# Reshaping a nanobody against a Rudanella RelE/StbE toxin

The surface this nanobody covers is mostly helical, with a tryptophan from a neighboring strand alongside and a mix of hydrophobic, polar and charged side chains. It belongs to a type II toxin-antitoxin mRNA interferase toxin of the RelE/StbE family, from Rudanella. All structures and binding effects here are computed, and none has been tested in the lab.

Target sequence: MQYTIAWTENARDEIRAILDYMLDHWEDGVTNRLADEIQKVADQLSAFPYLGIQHERYSSLRLIRVKPYYRLLYTVVEEKKEVLILNVLDTRQQ

Starting nanobody: QVQLQESGGGLVQAGGSLRLSCAASGSISSYNAVGWYRQAPGKQREFVAISIIFYKKYAGSVKGRFTISRDNAKNTVYLQMNSLEPEDTAVYYCNVYKDGVNYWGQGTQVTVSA

Co-folded model of the target and the binder:
């Protein structure tokens, strides 16, 4: 059973800001690799929605790493068979 | 594993419009980086547009005139080119980045006459 992957408006804005910064400061290859890593994680979550580690405070939220130093904060909406991405977090700021 | 075929090129007068299409033989997801590049005779291939997830970027020379888009159900990437100028004359190449590999099409010729 595959789950669909959805992104909140906030998470979309966060990923846009990250990509915009990377393209201004780095080679195009860096942004392509990040997109590839996000694809890999999205595929994993589509097949295994509970793969991420439960959040310490909020048991309905989960975290999964995206190389090189990001995490996706997400929740699973079982009624819709949907993984909802809430935030893109920079692990260097934790 | 991805084969790309561009179409929609041709001869057009300055100020005209064209829409390029790039059909992919394999699945392209919204997460795969897709883009357009161009090469004029005797020049190096140059960046035109890229679409990565929810983000798009354009070369300064085409910003405001060209729009990249995609229809994932049709495995097709598009480039809408408006207000064409003779300087836009080139072979246009579609690019898809998937699983660590850049895939390229064979190109389609766009010629803009004065």
């Amino acid at each position: 059973m595959q789950y669909t992957i959805a992104w909140t408006e906030n998470a979309r804005d966060e990923i846009r800001a990250i990509l915009d910064y990377m393209l201004d400061h780095w080679e195009d290859g860096v942004t392509n690799r990040l997109a590839d890593e996000i694809q890999k994680v999205a595929d994993q979550l589509s097949a295994f929605p509970y793969l991420g580690i439960q959040h310490e405070r909020y048991s309905s939220l989960r975290l999964i790493r995206v190389k090189p130093y990001y995490r996706l904060l997400y929740t699973v909406v079982e009624e819709k068979k949907e993984v909802l991405i809430l935030n893109v977090l920079d692990t260097r700021q934790q | 594993q991805v084969q790309l075929q561009e179409s929609g090129g041709g001869l057009v007068q300055a100020g005209g419009s064209l829409r390029l299409s790039c059909a992919a033989s394999g699945s392209i997801s919204s997460y795969n980086a897709v883009g357009w590049y161009r090469q004029a005779p005797g020049k190096q291939r140059e960046f035109v547009a890229i679409s990565i997830i929810f983000y798009k970027k354009y070369a300064g020379s085409v910003k405001g005139r060209f729009t990249i888009s995609r229809d994932n159900a049709k495995n097709t990437v598009y480039l809408q080119m408006n207000s064409l100028e003779p300087e836009d004359t080139a072979v246009y190449y579609c690019n898809v980045y998937k699983d660590g590999v850049n895939y390229w099409g064979q190109g389609t010729q766009v010629t803009v006459s004065a």

Residues are numbered sequentially along each chain, without an antibody numbering scheme. Each variant is built on and compared with the template, the best design so far.

## Tyrosine 31 to glycine, aspartate 99 to tyrosine

Predicted binding goes down with this pair. In CDR1, Tyr31 hydrogen-bonds to the target's Trp7 and rests against Ile38, Gln39 and Ala42, whereas glycine offers just a backbone hydrogen bond to Gln39. Position 99 in CDR3 only grazes the target's Asp36 either way. The missing ring is a plausible cause, though the mutations are not separated.

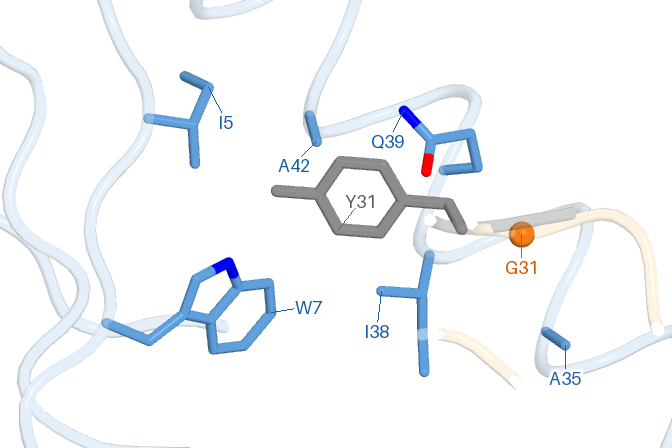
Tyrosine 31 to glycine near the target's Trp7, Ile38 and Gln39, with the old side chain gray, the new residue orange and target residues blue. Here and below, any dashes link polar atoms that lie close in one sampled model; the text follows the consensus of the predictions, so the two can differ.

## Phenylalanine 54 to glycine, aspartate 99 to glutamate

This variant is predicted to be worse than the template. Phe54 in CDR2 lies against the target's Trp7, Arg12, Ile15 and Arg16, and its backbone hydrogen-bonds to Arg16. The mutant has no reliable docking position. Removing that ring seems more consequential than lengthening a peripheral acid.

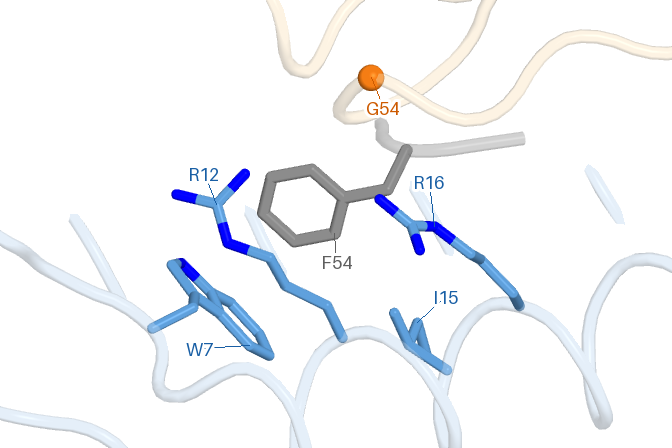
Phenylalanine 54 to glycine, with the target's Trp7, Arg12, Ile15 and Arg16.

## Isoleucine 53 to tyrosine

In the model, this mutation is probably a wash. Ile53 contacts the target's Ala35 and Ile38, while tyrosine merely brushes Ile5 and Trp7. Some hydrogen bonds disappear, but the binder's Ile52 reaches Ala35 and its Lys57 gains a salt bridge to Asp20, which may compensate. The template stays.

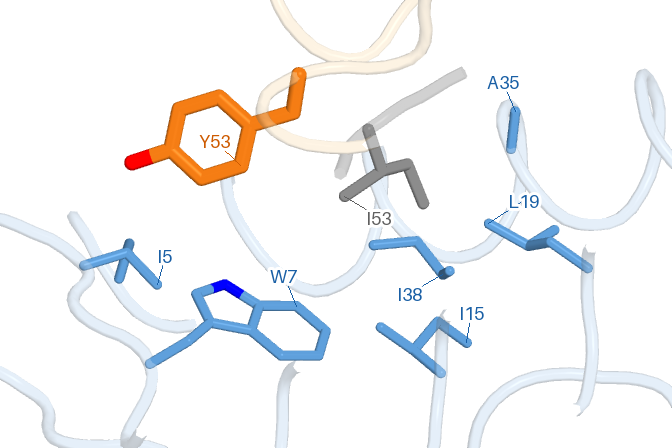
Isoleucine 53 to tyrosine, with the target's Ile5, Trp7, Ala35 and Ile38.

## Tyrosine 31 to phenylalanine, tyrosine 55 to isoleucine

Predicted affinity falls sharply, and the nanobody cannot be placed with confidence. Tyr55 lies along the target's Arg16, Leu19, Asp20 and Leu23. The mutations remove both its hydroxyl, bonded to Asp20, and that of Tyr31, bonded to Trp7. They also change the shape at 55, so the cause remains open.

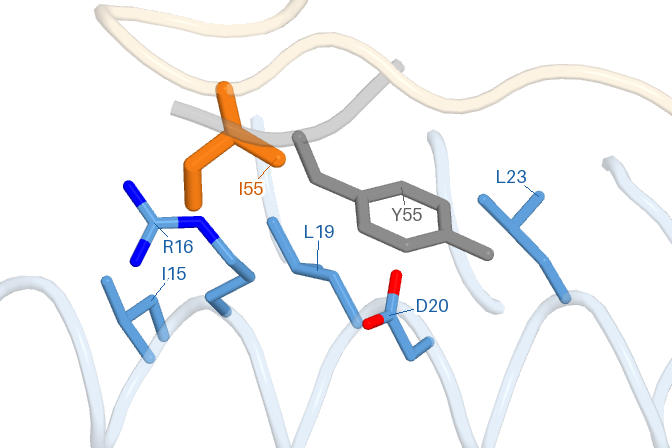
Tyrosine 55 to isoleucine, with the target's Arg16, Leu19, Asp20 and Leu23.

## Asparagine 32 to leucine

The computed binding outlook is negative. The binder's Asn32 only skims the target's Gln39, and leucine finds no lasting contact. Meanwhile, Ile53 loses the target's Ala35 and Phe54 loses its backbone bond to Arg16, suggesting that this CDR1 position influences how CDR2 sits.

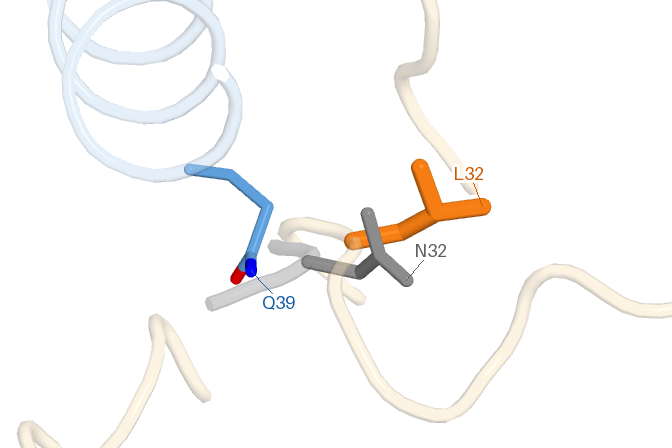
The binder's asparagine 32 to leucine, with the target's Gln39.

## Asparagine 32 to valine, tyrosine 55 to leucine

Predicted binding goes up, and this pair becomes the template. Val32 still only skims the target's Gln39. Leu55 keeps Arg16, Leu19 and Asp20, giving up Leu23 and the hydrogen bond. The gains come nearby, as the binder's Ile52 reaches Thr31 and Ala35, and Ile53 reaches Ile15. CDR2 may be settling more snugly against the helices, though neither mutation can take sole credit.

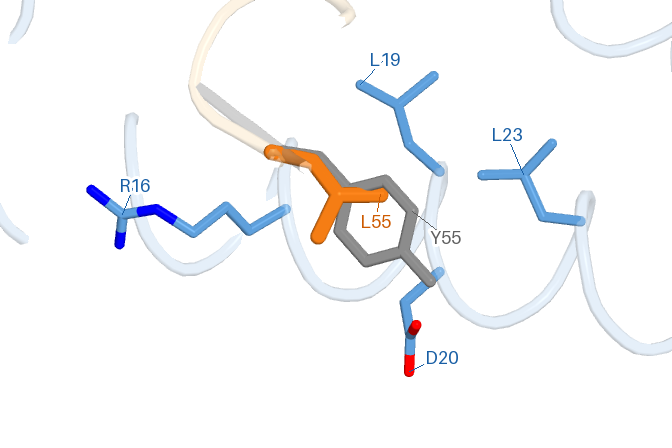
Tyrosine 55 to leucine, with the target's Arg16, Leu19, Asp20 and Leu23.

## Isoleucine 53 to arginine, glycine 100 to asparagine

This variant models far worse than the template, with no dependable binding arrangement. Ile53 now sits among the target's Ile15, Leu19, Ala35 and Ile38, a greasy patch where a charge is probably costly. Gly100 hardly meets the target's Asp36, but replacing it could also constrain CDR3.

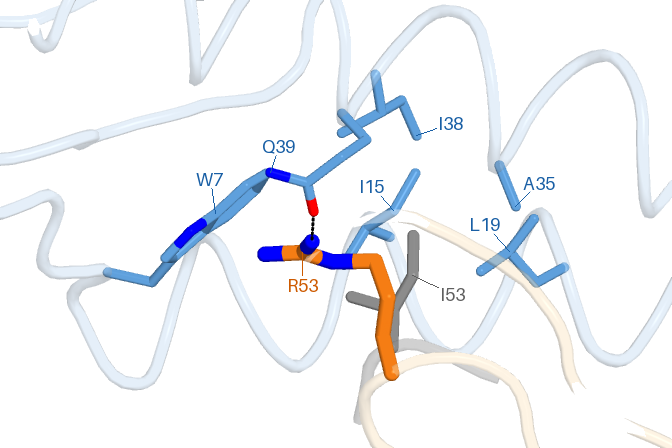
Isoleucine 53 to arginine, with the target's Ile15, Leu19, Ala35 and Ile38.

## Phenylalanine 54 to glutamate

The prediction is a severe impairment, and no convincing complex forms. An acid might seem a good partner for the target's Arg12 and Arg16. However, arginines also offer flat faces and aliphatic stems, which together with Trp7 and Ile15 appear to suit a ring better.

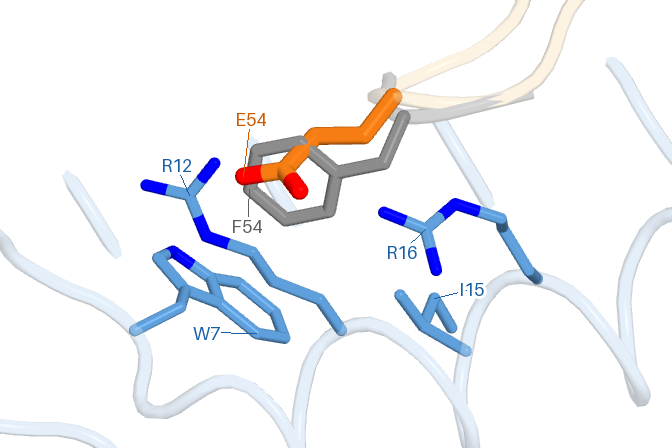
Phenylalanine 54 to glutamate, laid onto the template's pose, with the target's Trp7, Arg12, Ile15 and Arg16.

## Phenylalanine 54 to glutamine

Computed affinity drops steeply, again without a trustworthy placement. Glutamine resembles glutamate but is neutral, so charge alone is unlikely to explain that result. Both lack the broad nonpolar face that Phe54 presents to the target's Trp7 and Ile15.

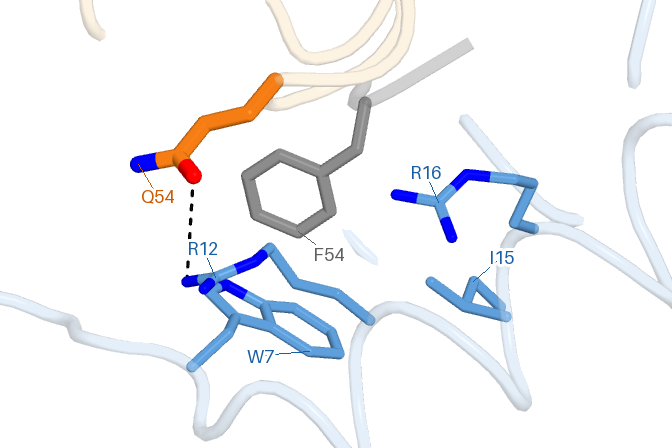
Phenylalanine 54 to glutamine, with the target's Trp7, Arg12, Ile15 and Arg16.

## Isoleucine 53 to methionine, lysine 56 to isoleucine

The modeled outlook is positive, and both mutations join the template. Met53 keeps the target's Ile15, Leu19, Ala35 and Ile38 and adds Trp7, probably because its flexible nonpolar chain reaches farther. Position 56 has no persistent target contact before or after, although an indirect contribution is possible.

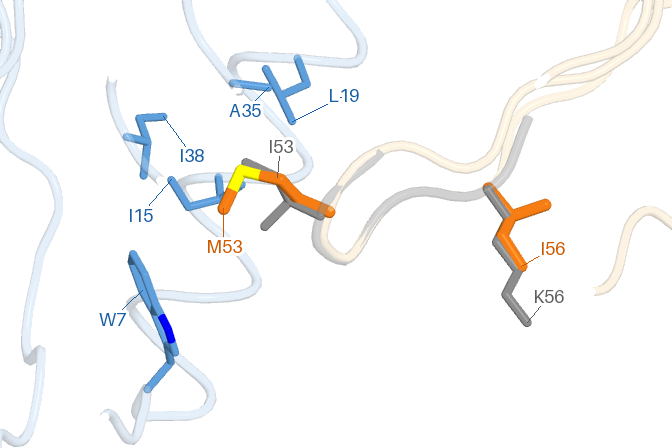
Isoleucine 53 to methionine and lysine 56 to isoleucine, with the target's Trp7, Ile15, Leu19, Ala35 and Ile38.

## Alanine 33 to glutamate

Predicted binding goes down. Ala33 in CDR1 lightly touches the target's Asn32, while glutamate hydrogen-bonds to Thr31. The binder's Tyr31 and Tyr97 gain packing, but Val32 loses the target's Ala35 and Asp36, and Ile52 loses Leu19. The longer side chain seems to make its bond at its neighbors' expense.

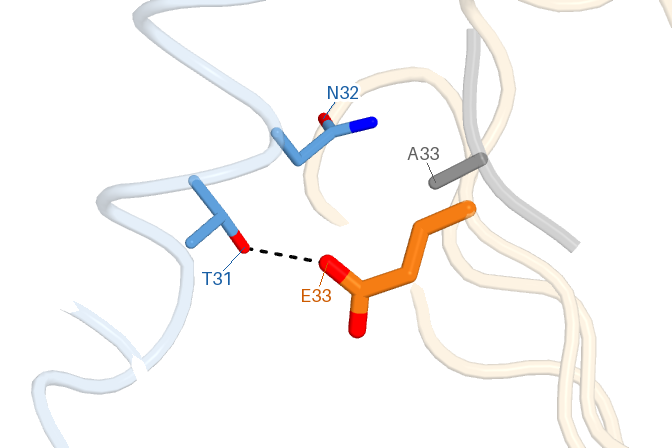
Alanine 33 to glutamate, with the target's Thr31 and Asn32.

## Phenylalanine 54 to methionine, lysine 57 to leucine

This pair is predicted to be much worse, and the nanobody shifts on the target. Met54 only grazes Arg12. Leu57 contacts Arg16, abandoning lysine's packing on Leu23 and its salt bridges to Asp20 and Asp24. The binder's Met53 and Leu55 both slip off Leu19. Losing either the ring or the charge could be responsible.

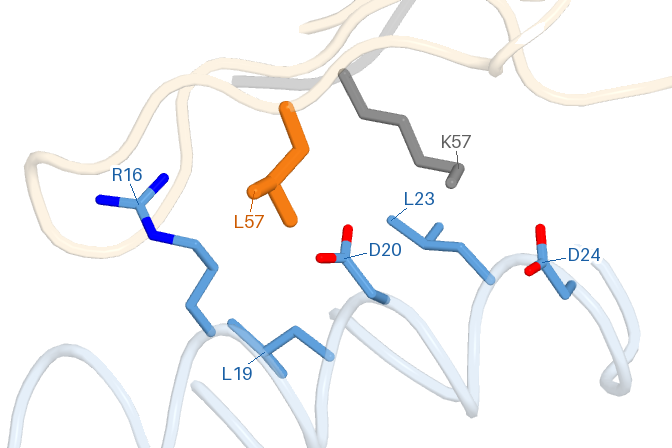
Lysine 57 to leucine, with the target's Arg16, Asp20, Leu23 and Asp24.

## Alanine 33 to serine

The model indicates a probable improvement, so serine enters the template. Its hydroxyl turns alanine's glancing contact with the target's Asn32 into a hydrogen bond, and the binder's Ile52 now packs against that asparagine too. Serine appears small enough to add a bond without crowding.

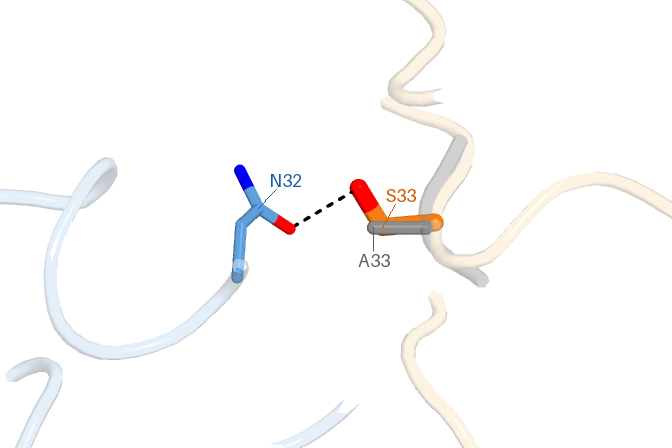
Alanine 33 to serine, with the target's Asn32.

## Valine 32 to proline, leucine 55 to tyrosine

Predicted affinity is far lower. Pro32 keeps valine's contacts with the target's Ala35 and Asp36 and adds Gln39, while Tyr55 recovers Leu23 and the hydrogen bond to Asp20. Yet the binder's Ile52 loses Thr31, Asn32 and Ala35, and its Asp99 comes close to the like-charged Asp36, despite a backbone bond. These indirect costs may outweigh the local gains.

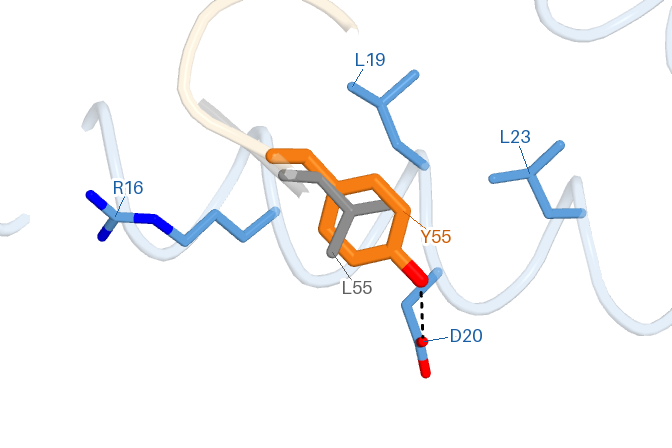
Leucine 55 to tyrosine, with the target's Arg16, Leu19, Asp20 and Leu23.

## Leucine 55 to isoleucine

The computed outlook is strongly negative. Isoleucine keeps the target's Arg16 and Leu19 but misses Asp20. The binder's Ile52 also loses Leu19, and Phe54 loses its packing on Arg16. Branching next to the backbone may distort the loop, which would also fit the earlier variant containing Ile55.

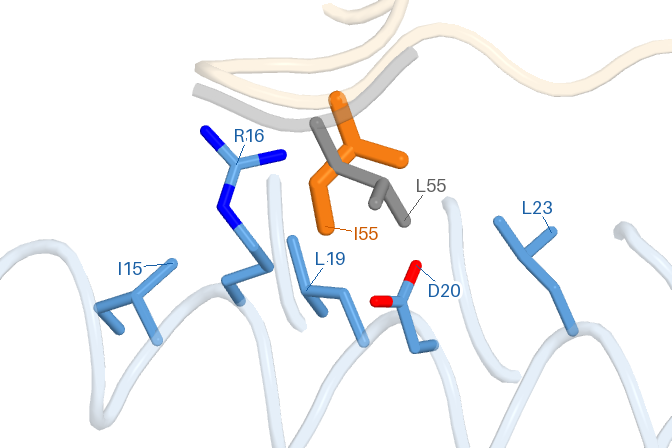
Leucine 55 to isoleucine, with the target's Arg16, Leu19 and Asp20.

## Isoleucine 50 to alanine

Predicted binding goes down steeply. Ile50 only brushes the target's Leu23, so alanine's lack of contact explains little. However, the binder's Ile52 trades the target's Asn32 and Ala35 for Leu23, suggesting that Ile50 props it in place.

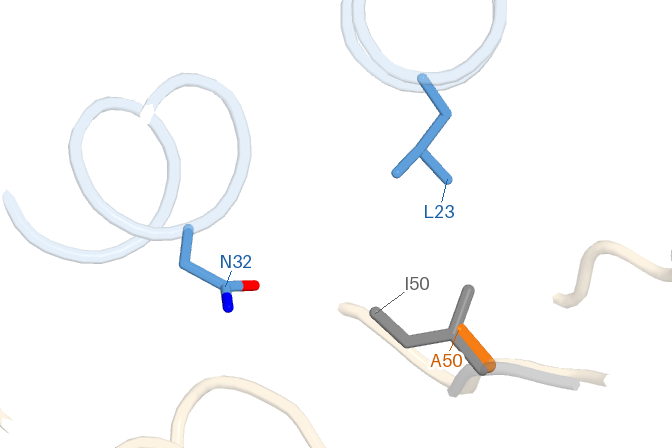
Isoleucine 50 to alanine, with the target's Leu23 and Asn32.

## Serine 33 to glutamine

This variant models far worse, although glutamine still hydrogen-bonds to the target's Asn32. The binder's Val32 loses Asp36, Ile52 loses Asn32, and framework Tyr37 loses its hydrogen bond to Asp28. As with glutamate, the side chain is probably too long.

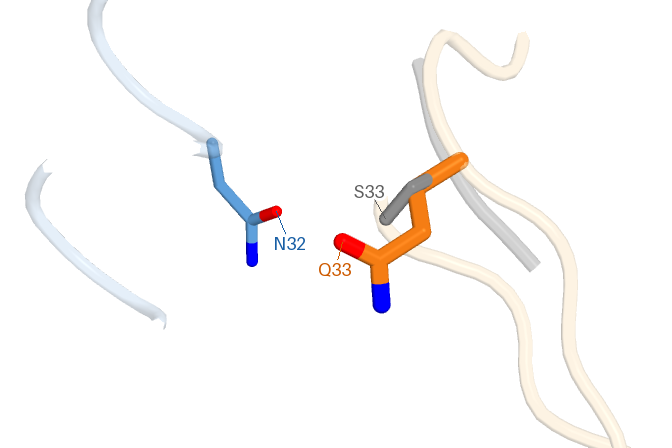
Serine 33 to glutamine, with the target's Asn32.

## Isoleucine 52 to leucine, tyrosine 97 to proline

The prediction is a probable impairment. Leu52 keeps the target's Leu19 and Ala35 but swaps Thr31 and Asn32 for Leu23. In CDR3, Pro97 retains the target's Asn32 and loses Asp36. Hydrogen bonds from the binder's Ser33 and Tyr37 also vanish, and either mutation could be the cause.

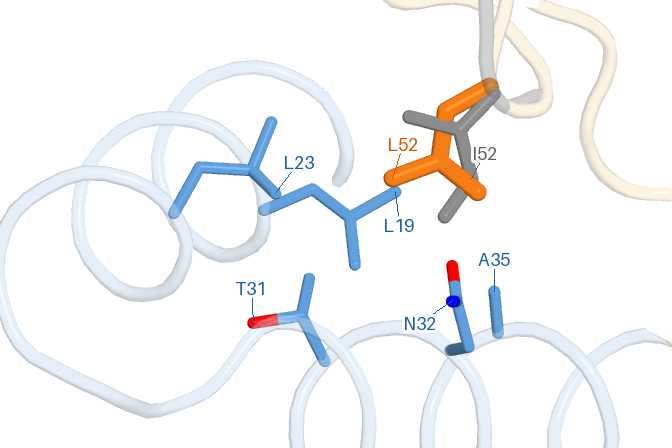
Isoleucine 52 to leucine, with the target's Leu19, Leu23, Thr31, Asn32 and Ala35.

## The final design and what the target wants

The best design carries Val32, Ser33, Met53, Leu55 and Ile56. It has a confidently modeled interface and is predicted to bind far better than the starting nanobody.

Final nanobody: QVQLQESGGGLVQAGGSLRLSCAASGSISSYVSVGWYRQAPGKQREFVAISIMFLIKYAGSVKGRFTISRDNAKNTVYLQMNSLEPEDTAVYYCNVYKDGVNYWGQGTQVTVSA

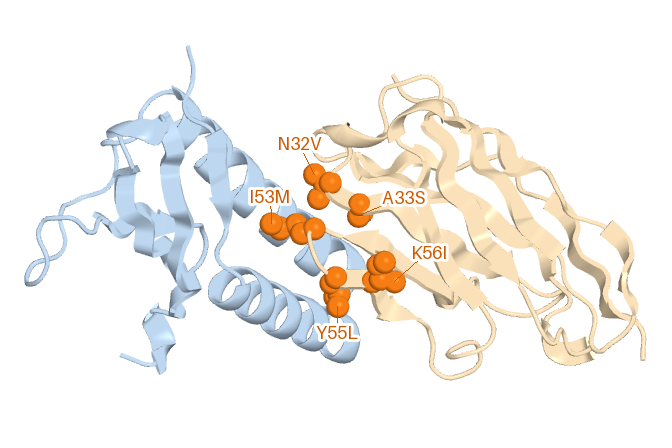
The final complex, with the target pale blue, the binder pale orange and the mutated side chains as orange spheres.

The predictions favor a hydrophobic CDR2 at the heart of the interface. That means isoleucine at 52, apparently supported by Ile50, and a flexible nonpolar chain at 53 for the target's Trp7, Ile15, Leu19, Ala35 and Ile38. Position 54 does best with phenylalanine against Trp7, Arg12, Ile15 and Arg16, and position 55 with leucine along Arg16, Leu19 and Asp20.

Around that core, the favored design has compact Val32 and a small hydrogen-bonding Ser33. It keeps Lys57 opposite the target's Asp20 and Asp24, Tyr37 bonded to Asp28, and Tyr97 against Asn32 and Asp36, though none of those is tested alone.

The models argue against losing the ring at 54, long side chains at 33, leucine at 32, isoleucine at 55 and trimming position 50. Arginine at 53 and proline at 32 or 97 are also suspect, on the evidence of paired mutations. Above all, they disfavor adding a contact at the cost of the packing around it.